Side-chain replacements in a minibinder against a DUF7674 protein

The target was a DUF7674 domain-containing protein from a Gammaproteobacteria bacterium.

Target sequence: MTLLELYNTCRKRFPELVHKVDEEHKRLWGSVGEEFAYSWFETLAHTLNHEMNHGVDPVELAGLFEYLEETYLTGDEEVKNCIDVGFTESLFWQVPPTKAARYWLLLPNTLKDLYIDFHDTKPA

Starting minibinder sequence: RNKKIKRLLKLLSEYMPPEELKKLEEFLEEETKDMSDEDFLEYYMAVKSIIMKFVAKIKKAKQ

Computed backbone of the complex, before any changes:
């Protein structure tokens, strides 16, 4: 799976979320495009962190987390690196441990491993 | 920390010669050697953002 394929399928599967992330990315970075892959995935993580801080039902994020795991496992090295470096490093940033815990329970093992490998600990 | 500094350098590896990457690595190691773990993580995230902007500008210029 390439970055282009990821962007196309992501838009079809999570249109409301992608719209939010695109708008925030445009606000911060001026535009969207494949040259912004890392910052887009970072912006995705910040968007989810914001929703966690506002008490979104963890079940609403589960489909996205499963999608990102599948994408990491089947993606090329650029996709894997975007999910690892862009998304996973920033996930749970400024989310209190008491709020993070219930989302961590739903995080797939592949993404948990990436997080722990970078942060050396769980967010909760 | 050396592992995390190397992750930052990997983002630049297509755009910088190895000698320049090595100089940057040594600079980042010296800049961060006395930081707390919390300060290092904040620094890491700030540098990553700067690198992402740099890479995006290079890629846009090639379009």
């Amino acid at each position: 799976m390439t970055l282009l394929e990821l962007y196309n399928t992501c838009r079809k599967r999570f249109p409301e979320l992608v719209h939010k992330v695109d708008e925030e990315h445009k606000r911060l970075w001026g535009s969207v495009g494949e040259e912004f892959a890392y910052s887009w995935f970072e912006t995705l993580a910040h968007t989810l962190n914001h929703e966690m801080n506002h008490g979104v039902d963890p079940v609403e994020l589960a489909g996205l987390f499963e999608y990102l795991e599948e994408t990491y496992l089947t993606g090329d090295e650029e996709v894997k690196n975007c999910i690892d470096v862009g998304f996973t490093e920033s996930l749970f940033w400024q989310v209190p441990p008491t709020k993070a815990a219930r989302y961590w329970l739903l995080l797939p093992n592949t993404l948990k491993d990436l997080y722990i490998d970078f942060h050396d600990t769980k967010p909760a | 920390r050396n592992k995390k500094i190397k992750r930052l350098l990997k983002l630049l590896s297509e755009y910088m010669p190895p000698e320049e990457l090595k100089k940057l690595e040594e600079f980042l190691e010296e800049e961060t050697k006395d930081m707390s773990d919390e300060d290092f993580l904040e620094y890491y995230m700030a540098v990553k953002s700067i690198i992402m902007k740099f890479v995006a500008k290079i890629k846009k210029a090639k379009q």

All structures and outcomes here were computed rather than measured, with each change in binding read from how a structure predictor scored the variant's interface.

The first trial, K48->R in the binder's third helix, scored below the starting design, our initial reference. The lysine had formed salt bridges with the target's E42 and E89 and a hydrogen bond to the backbone of V85. Arginine kept all of these and also leaned against V85. Other contacts shifted, though: the binder's R7 and K10 picked up hydrogen bonds, while its L41 and E42 left the target's W93 and its K4 lost a salt bridge to target D120. Perhaps making room for the larger charged group disturbed the fit elsewhere.

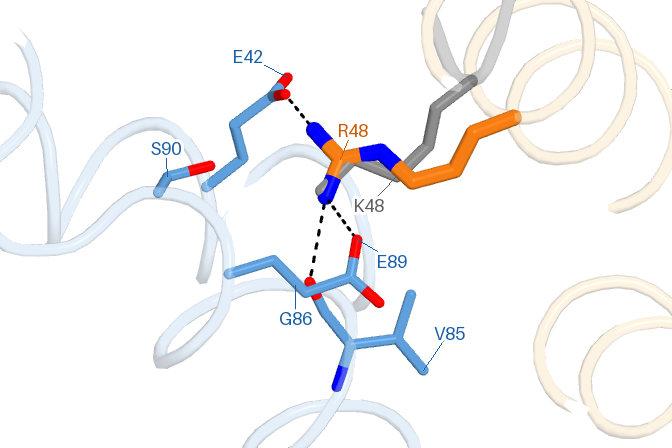
K48->R is shown with target E42, V85, G86, E89 and S90, the old side chain in gray, the new one in orange and the target's residues in blue. These views use one predicted model apiece and draw its polar contacts as dashes; only those that persist from model to model count as bonds in the text.

The second trial, K4->F in the first helix, was expected to reduce affinity. The lysine had rested on the target's F118, donated a hydrogen bond to its backbone and paired with D120. With phenylalanine, the binder could not be placed reliably, so there were no new contacts to read. A ring might seem a natural partner for F118, but it could supply neither of the polar interactions.

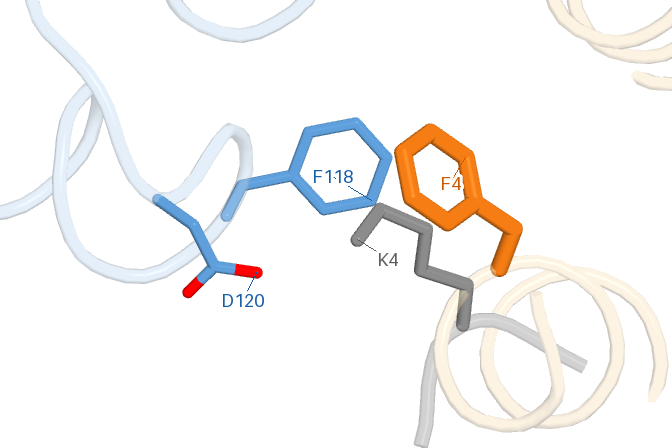
K4->F is shown beside target F118 and D120.

Next came K53->F in the third helix, which scored far above the reference. The lysine had touched only the target's W29, whereas phenylalanine lay against both W29 and F36. A turn away, the binder's S49 gained contact with W29 and a hydrogen bond to target E42, while binder K48 gave up its salt bridge to that glutamate and settled against target V85. The likely explanation was that an aromatic patch suited a flat, nonpolar ring better than a flexible, charged chain. This design became the reference.

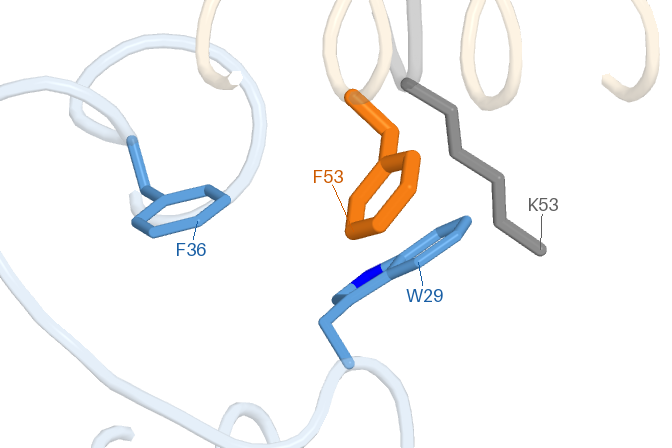
K53->F is shown with target W29 and F36.

On that background, L41->Q in the third helix was inferior by the score. Leucine had nestled among the target's W93, F118 and H119, but glutamine reached only W93. The binder's K4 also lost its polar links to target F118 and D120. A polar amide was probably a poor substitute for a branched hydrocarbon among these rings.

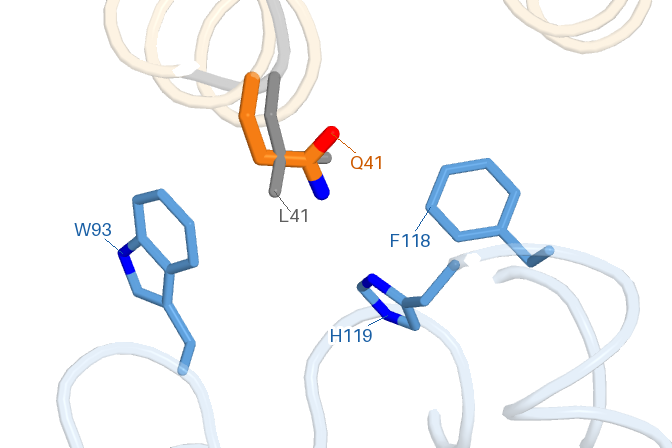
L41->Q is shown among target W93, F118 and H119.

One position along the binder, E42->K scored about level with the reference. Glutamate had lain against the target's W93, and lysine did the same. Reversing the charge made so little difference that the contact probably depended on the carbon stem that both side chains share. The glutamate stayed.

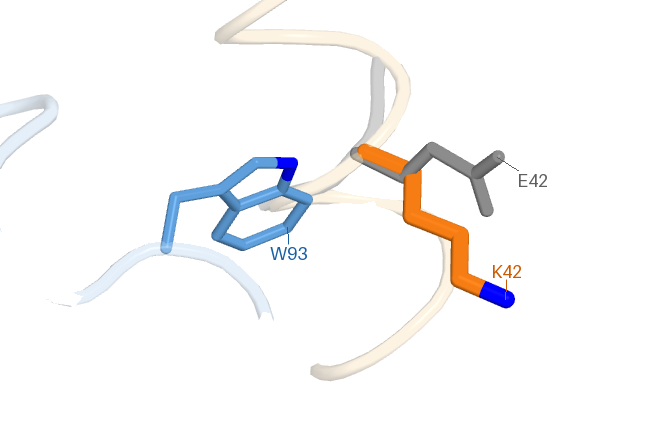
The binder's E42->K is shown next to target W93.

The replacement Y44->I, also in the third helix, scored below the reference. Tyrosine had done two jobs, hydrogen bonding to the target's E89 and pressing against E89 and F118. Isoleucine made no lasting contact with the target, and despite some new contacts elsewhere, the binder's L11, L41 and M45 each lost a packing partner. Being hydrophobic was apparently not enough here without the reach of the ring and its hydroxyl.

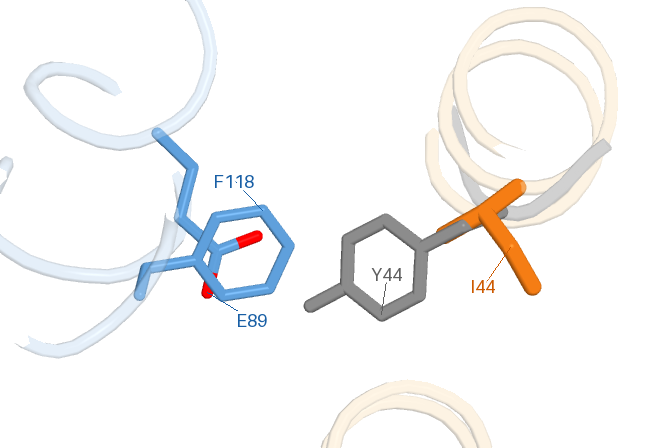
Y44->I is shown with target E89 and F118.

Farther along that helix, A56->H was expected to reduce affinity sharply. Alanine had sat against E35 and F36 in a target loop. Histidine kept the E35 contact and added hydrogen bonds to the backbone of E34 and E35, but it lost F36. Meanwhile, binder M52 came away from target S39 and E42, and binder M45 from target W93. New hydrogen bonds can be a poor trade, and here the bulkier ring seemed to loosen the packing along the helix.

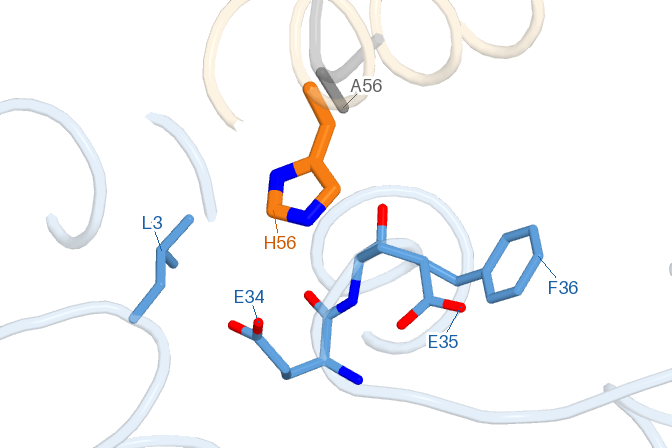
A56->H is shown with target L3, E34, E35 and F36, with the old binder laid onto the new pose.

At the same position, A56->K scored far below the reference. Alanine's snug contact with target E35 and F36 gave way to a complex too uncertain to interpret. One might have expected lysine to suit the nearby glutamates, but as with histidine, lack of room may have mattered more.

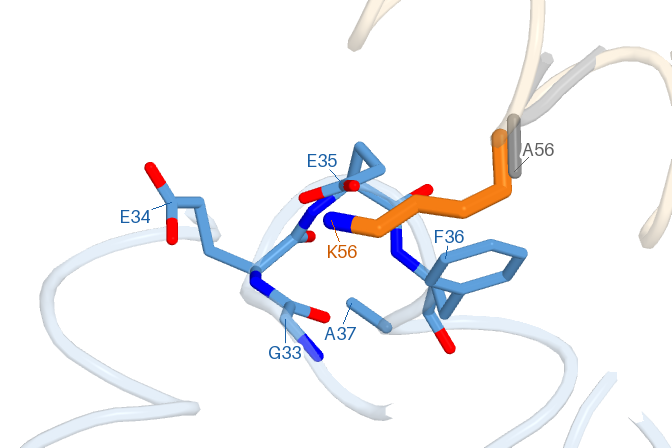
A56->K is shown with target G33, E34, E35, F36 and A37, with the variant laid onto the earlier design's pose.

Back in the first helix, R7->Y was far inferior by the score. Arginine had bridged two target acids, D84 and E89, while lying against F118. The tyrosine variant had no dependable binding geometry. Tyrosine can pack and form hydrogen bonds, but it carries no positive charge, so losing the salt bridges was a plausible cause.

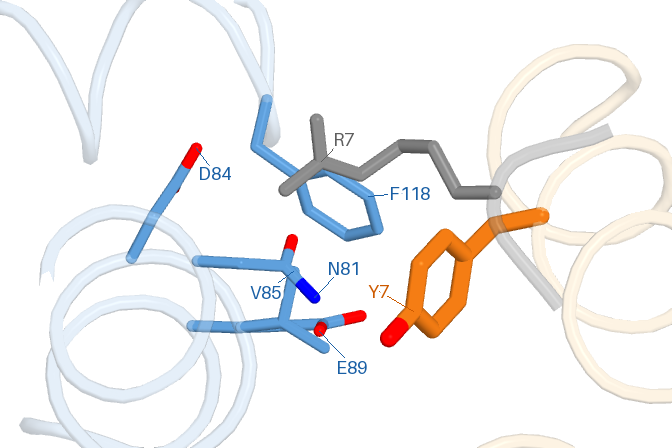
R7->Y is shown with target N81, D84, V85, E89 and F118.

The tenth trial repeated K48->R, now with F53 in the binder, and it scored far below the reference. Lysine had been engaging the target's V85, E89 and S90. Arginine preserved those interactions and added a salt bridge to target E42, yet binder K4 lost target D120 and binder M52 lost target S39. The local contacts did not explain so large a drop, although on both backgrounds arginine came with losses elsewhere.

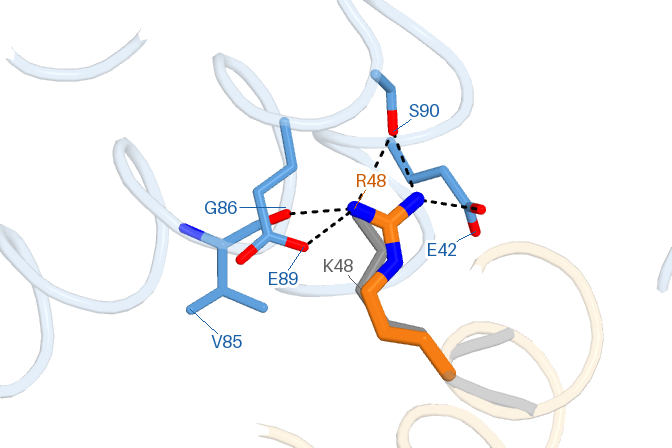
K48->R is shown with target E42, V85, G86, E89 and S90.

With A56->R in the third helix, a large reduction in affinity was expected. Where alanine had fitted against target E35 and F36, arginine left the binder's placement unresolved. Taken with histidine and lysine, this suggested that the helix passed too close to the loop to accept a large side chain.

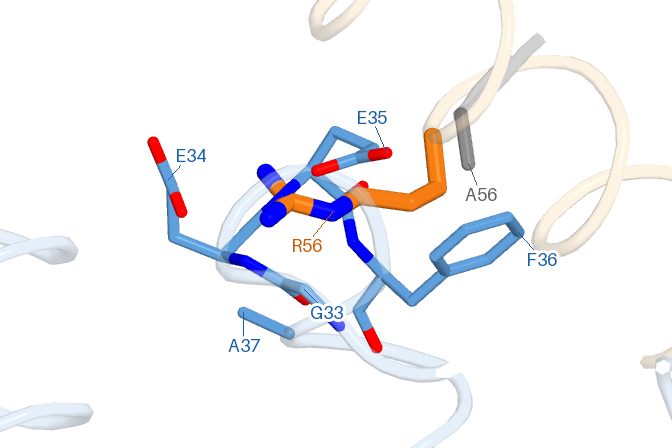
A56->R is shown with target G33, E34, E35, F36 and A37, with the variant superimposed on the earlier design's pose.

Then F53->P scored far below the reference. Proline still touched the target's W29, but it exchanged phenylalanine's contact with F36 for one with S39. The binder's L11 also lost target Y38, and its K48 no longer leaned on target V85. Proline lacks the backbone hydrogen bond donor that a helix uses, so it may have strained the third helix as well as removing the aromatic ring.

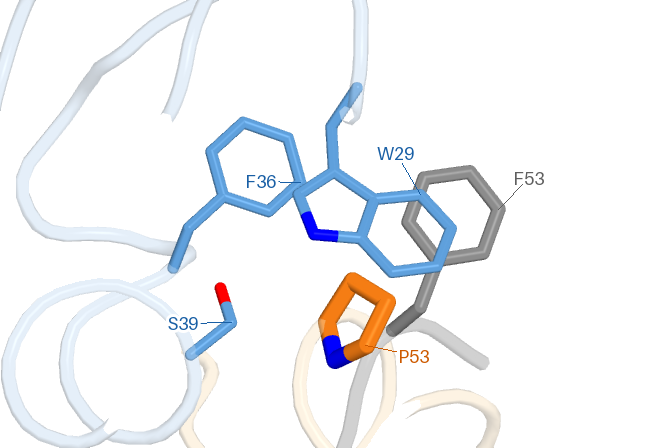
F53->P is shown with target W29, F36 and S39.

Another replacement there, F53->M, was inferior by the score. Of phenylalanine's target partners, methionine kept W29 and lost F36, and the binder's S49 slipped away from W29. Methionine is nonpolar and comfortable in a helix, so the result pointed to the breadth and shape of the ring as the missing ingredient.

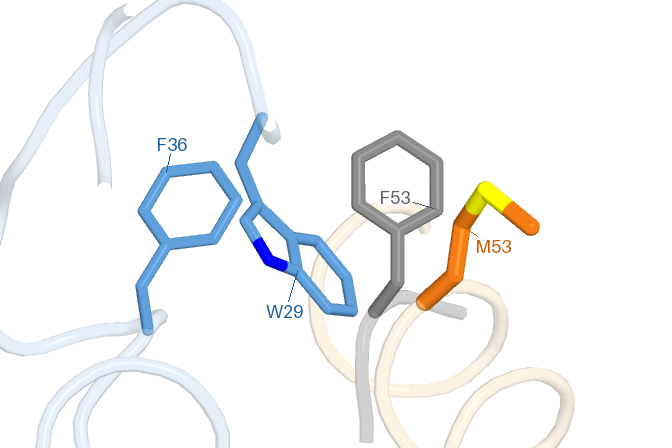
F53->M is shown beside target W29 and F36.

The binder's E42->R left expected affinity essentially unchanged. Arginine rested on the target's W93, just as glutamate and lysine had. This supported the view that charge mattered little at this third-helix position, and the reference was kept.

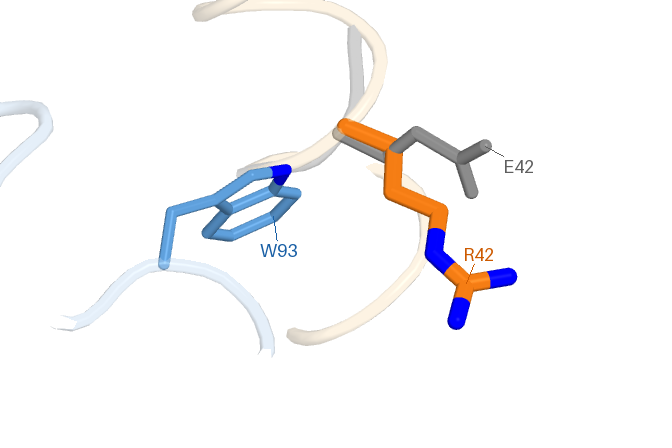
The binder's E42->R is shown next to target W93.

In the fifteenth trial, F53->R scored below the reference. Arginine held on to the target's W29 but not F36. Binder K48 regained its salt bridge to target E42 and lost its hydrogen bond to S90, while binder S49 lost its own bond to that glutamate. The pattern resembled the starting design's. Arginine's flat tip can stack on rings, but it apparently could not stand in for phenylalanine across this patch.

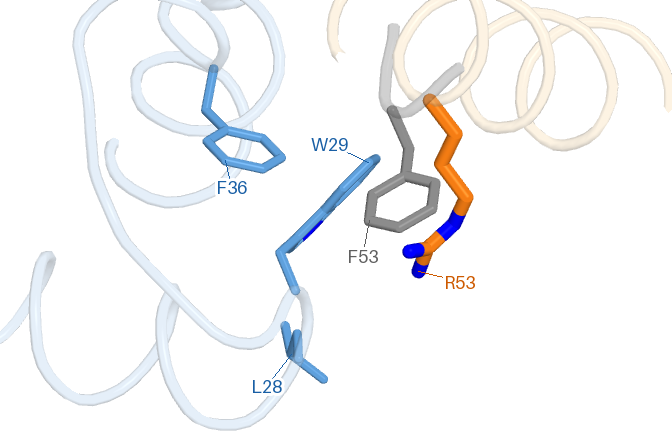
F53->R is shown with target L28, W29 and F36.

In the first helix, L11->K was expected to reduce affinity greatly. Leucine had fitted against the target's Y38 and V85, whereas lysine only grazed those residues and N81. Packing also shifted in the binder's third helix, where M45 lost target W93 and M52 lost target S39. Most likely, a charged chain was a poor match for this largely nonpolar spot.

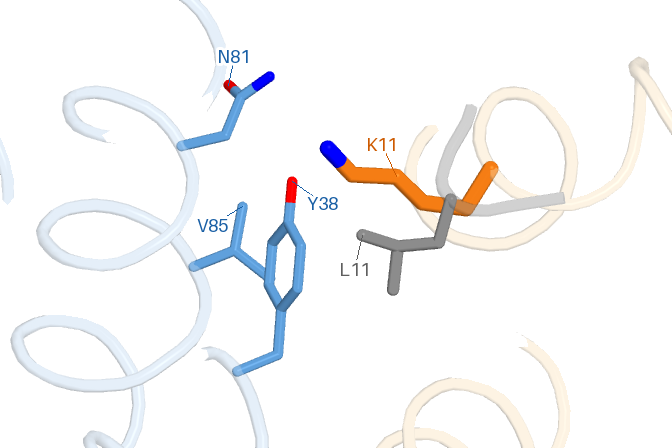
L11->K is shown with target Y38, N81 and V85.

The replacement A56->G in the third helix scored above the reference. Alanine had pressed on the target's E35 and F36, and glycine merely brushed them, but the binder's neighboring K57 now lay against F36. That contact had also appeared in poorer variants, so it was unlikely to be the whole explanation. Glycine usually costs a helix some stability, yet removing even a methyl group may have eased the approach to the loop, which fitted the results for all three larger residues. This design became the reference.

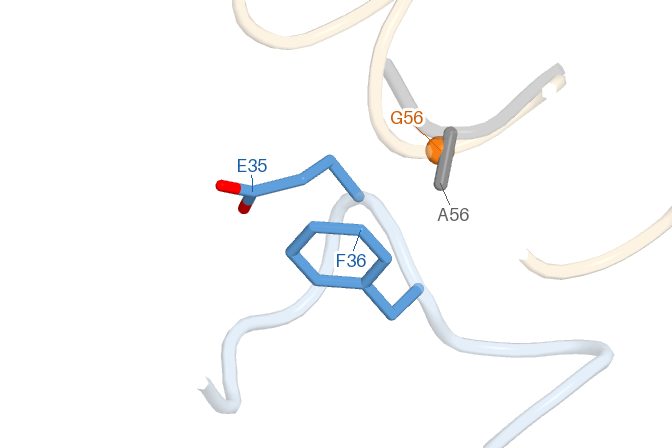
A56->G is shown beside target E35 and F36.

With G56 in the binder, R7->Y was tried again and scored far below the new reference. Arginine had still been pairing with target D84 and E89 and touching F118, and tyrosine again yielded no trustworthy arrangement of the complex. Seeing this on two backgrounds strengthened the inference that those acids called for a positive partner.

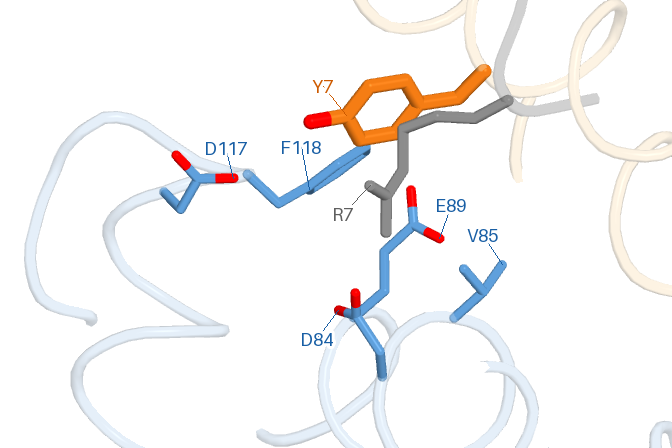
R7->Y is shown with target D84, V85, E89, D117 and F118.

The best design overall therefore carried K53->F + A56->G. It scored far above the start, and its interface was predicted with confidence.

Final sequence: RNKKIKRLLKLLSEYMPPEELKKLEEFLEEETKDMSDEDFLEYYMAVKSIIMFFVGKIKKAKQ

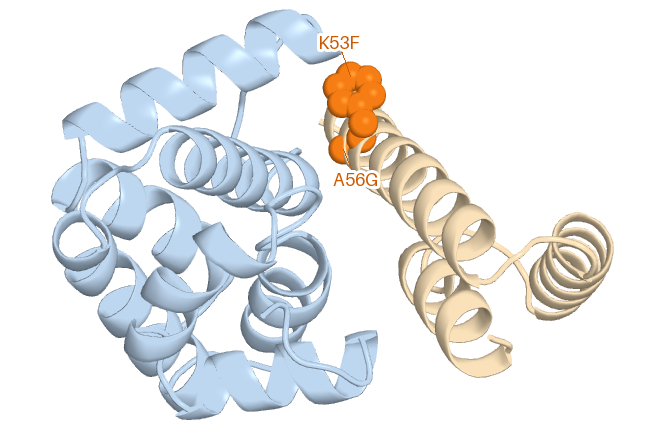
The whole final complex is shown with the target in pale blue, the binder in pale orange and the side chains that differ from the start as orange spheres.

So what did this target want from a binder? The predictions favored phenylalanine at binder position 53, which in the final design met the target's H25, W29 and F36, and glycine at 56, beside the target loop bearing E35 and F36. They favored leucine at 11 against target Y38 and V85, and at 41 against target W93 and F118. Around the target's E89, they favored arginine at binder position 7, tyrosine at 44 and lysine at 48, with another lysine at 4 reaching the backbone of target F118. Binder position 42 accepted either charge.

The predictions disfavored bulk at 56, proline or flexible chains at 53, and polar or charged replacements for the two leucines. They also went against aromatic rings in place of the positive charges at 4 and 7, a shorter nonpolar side chain at 44, and even the seemingly conservative arginine at 48.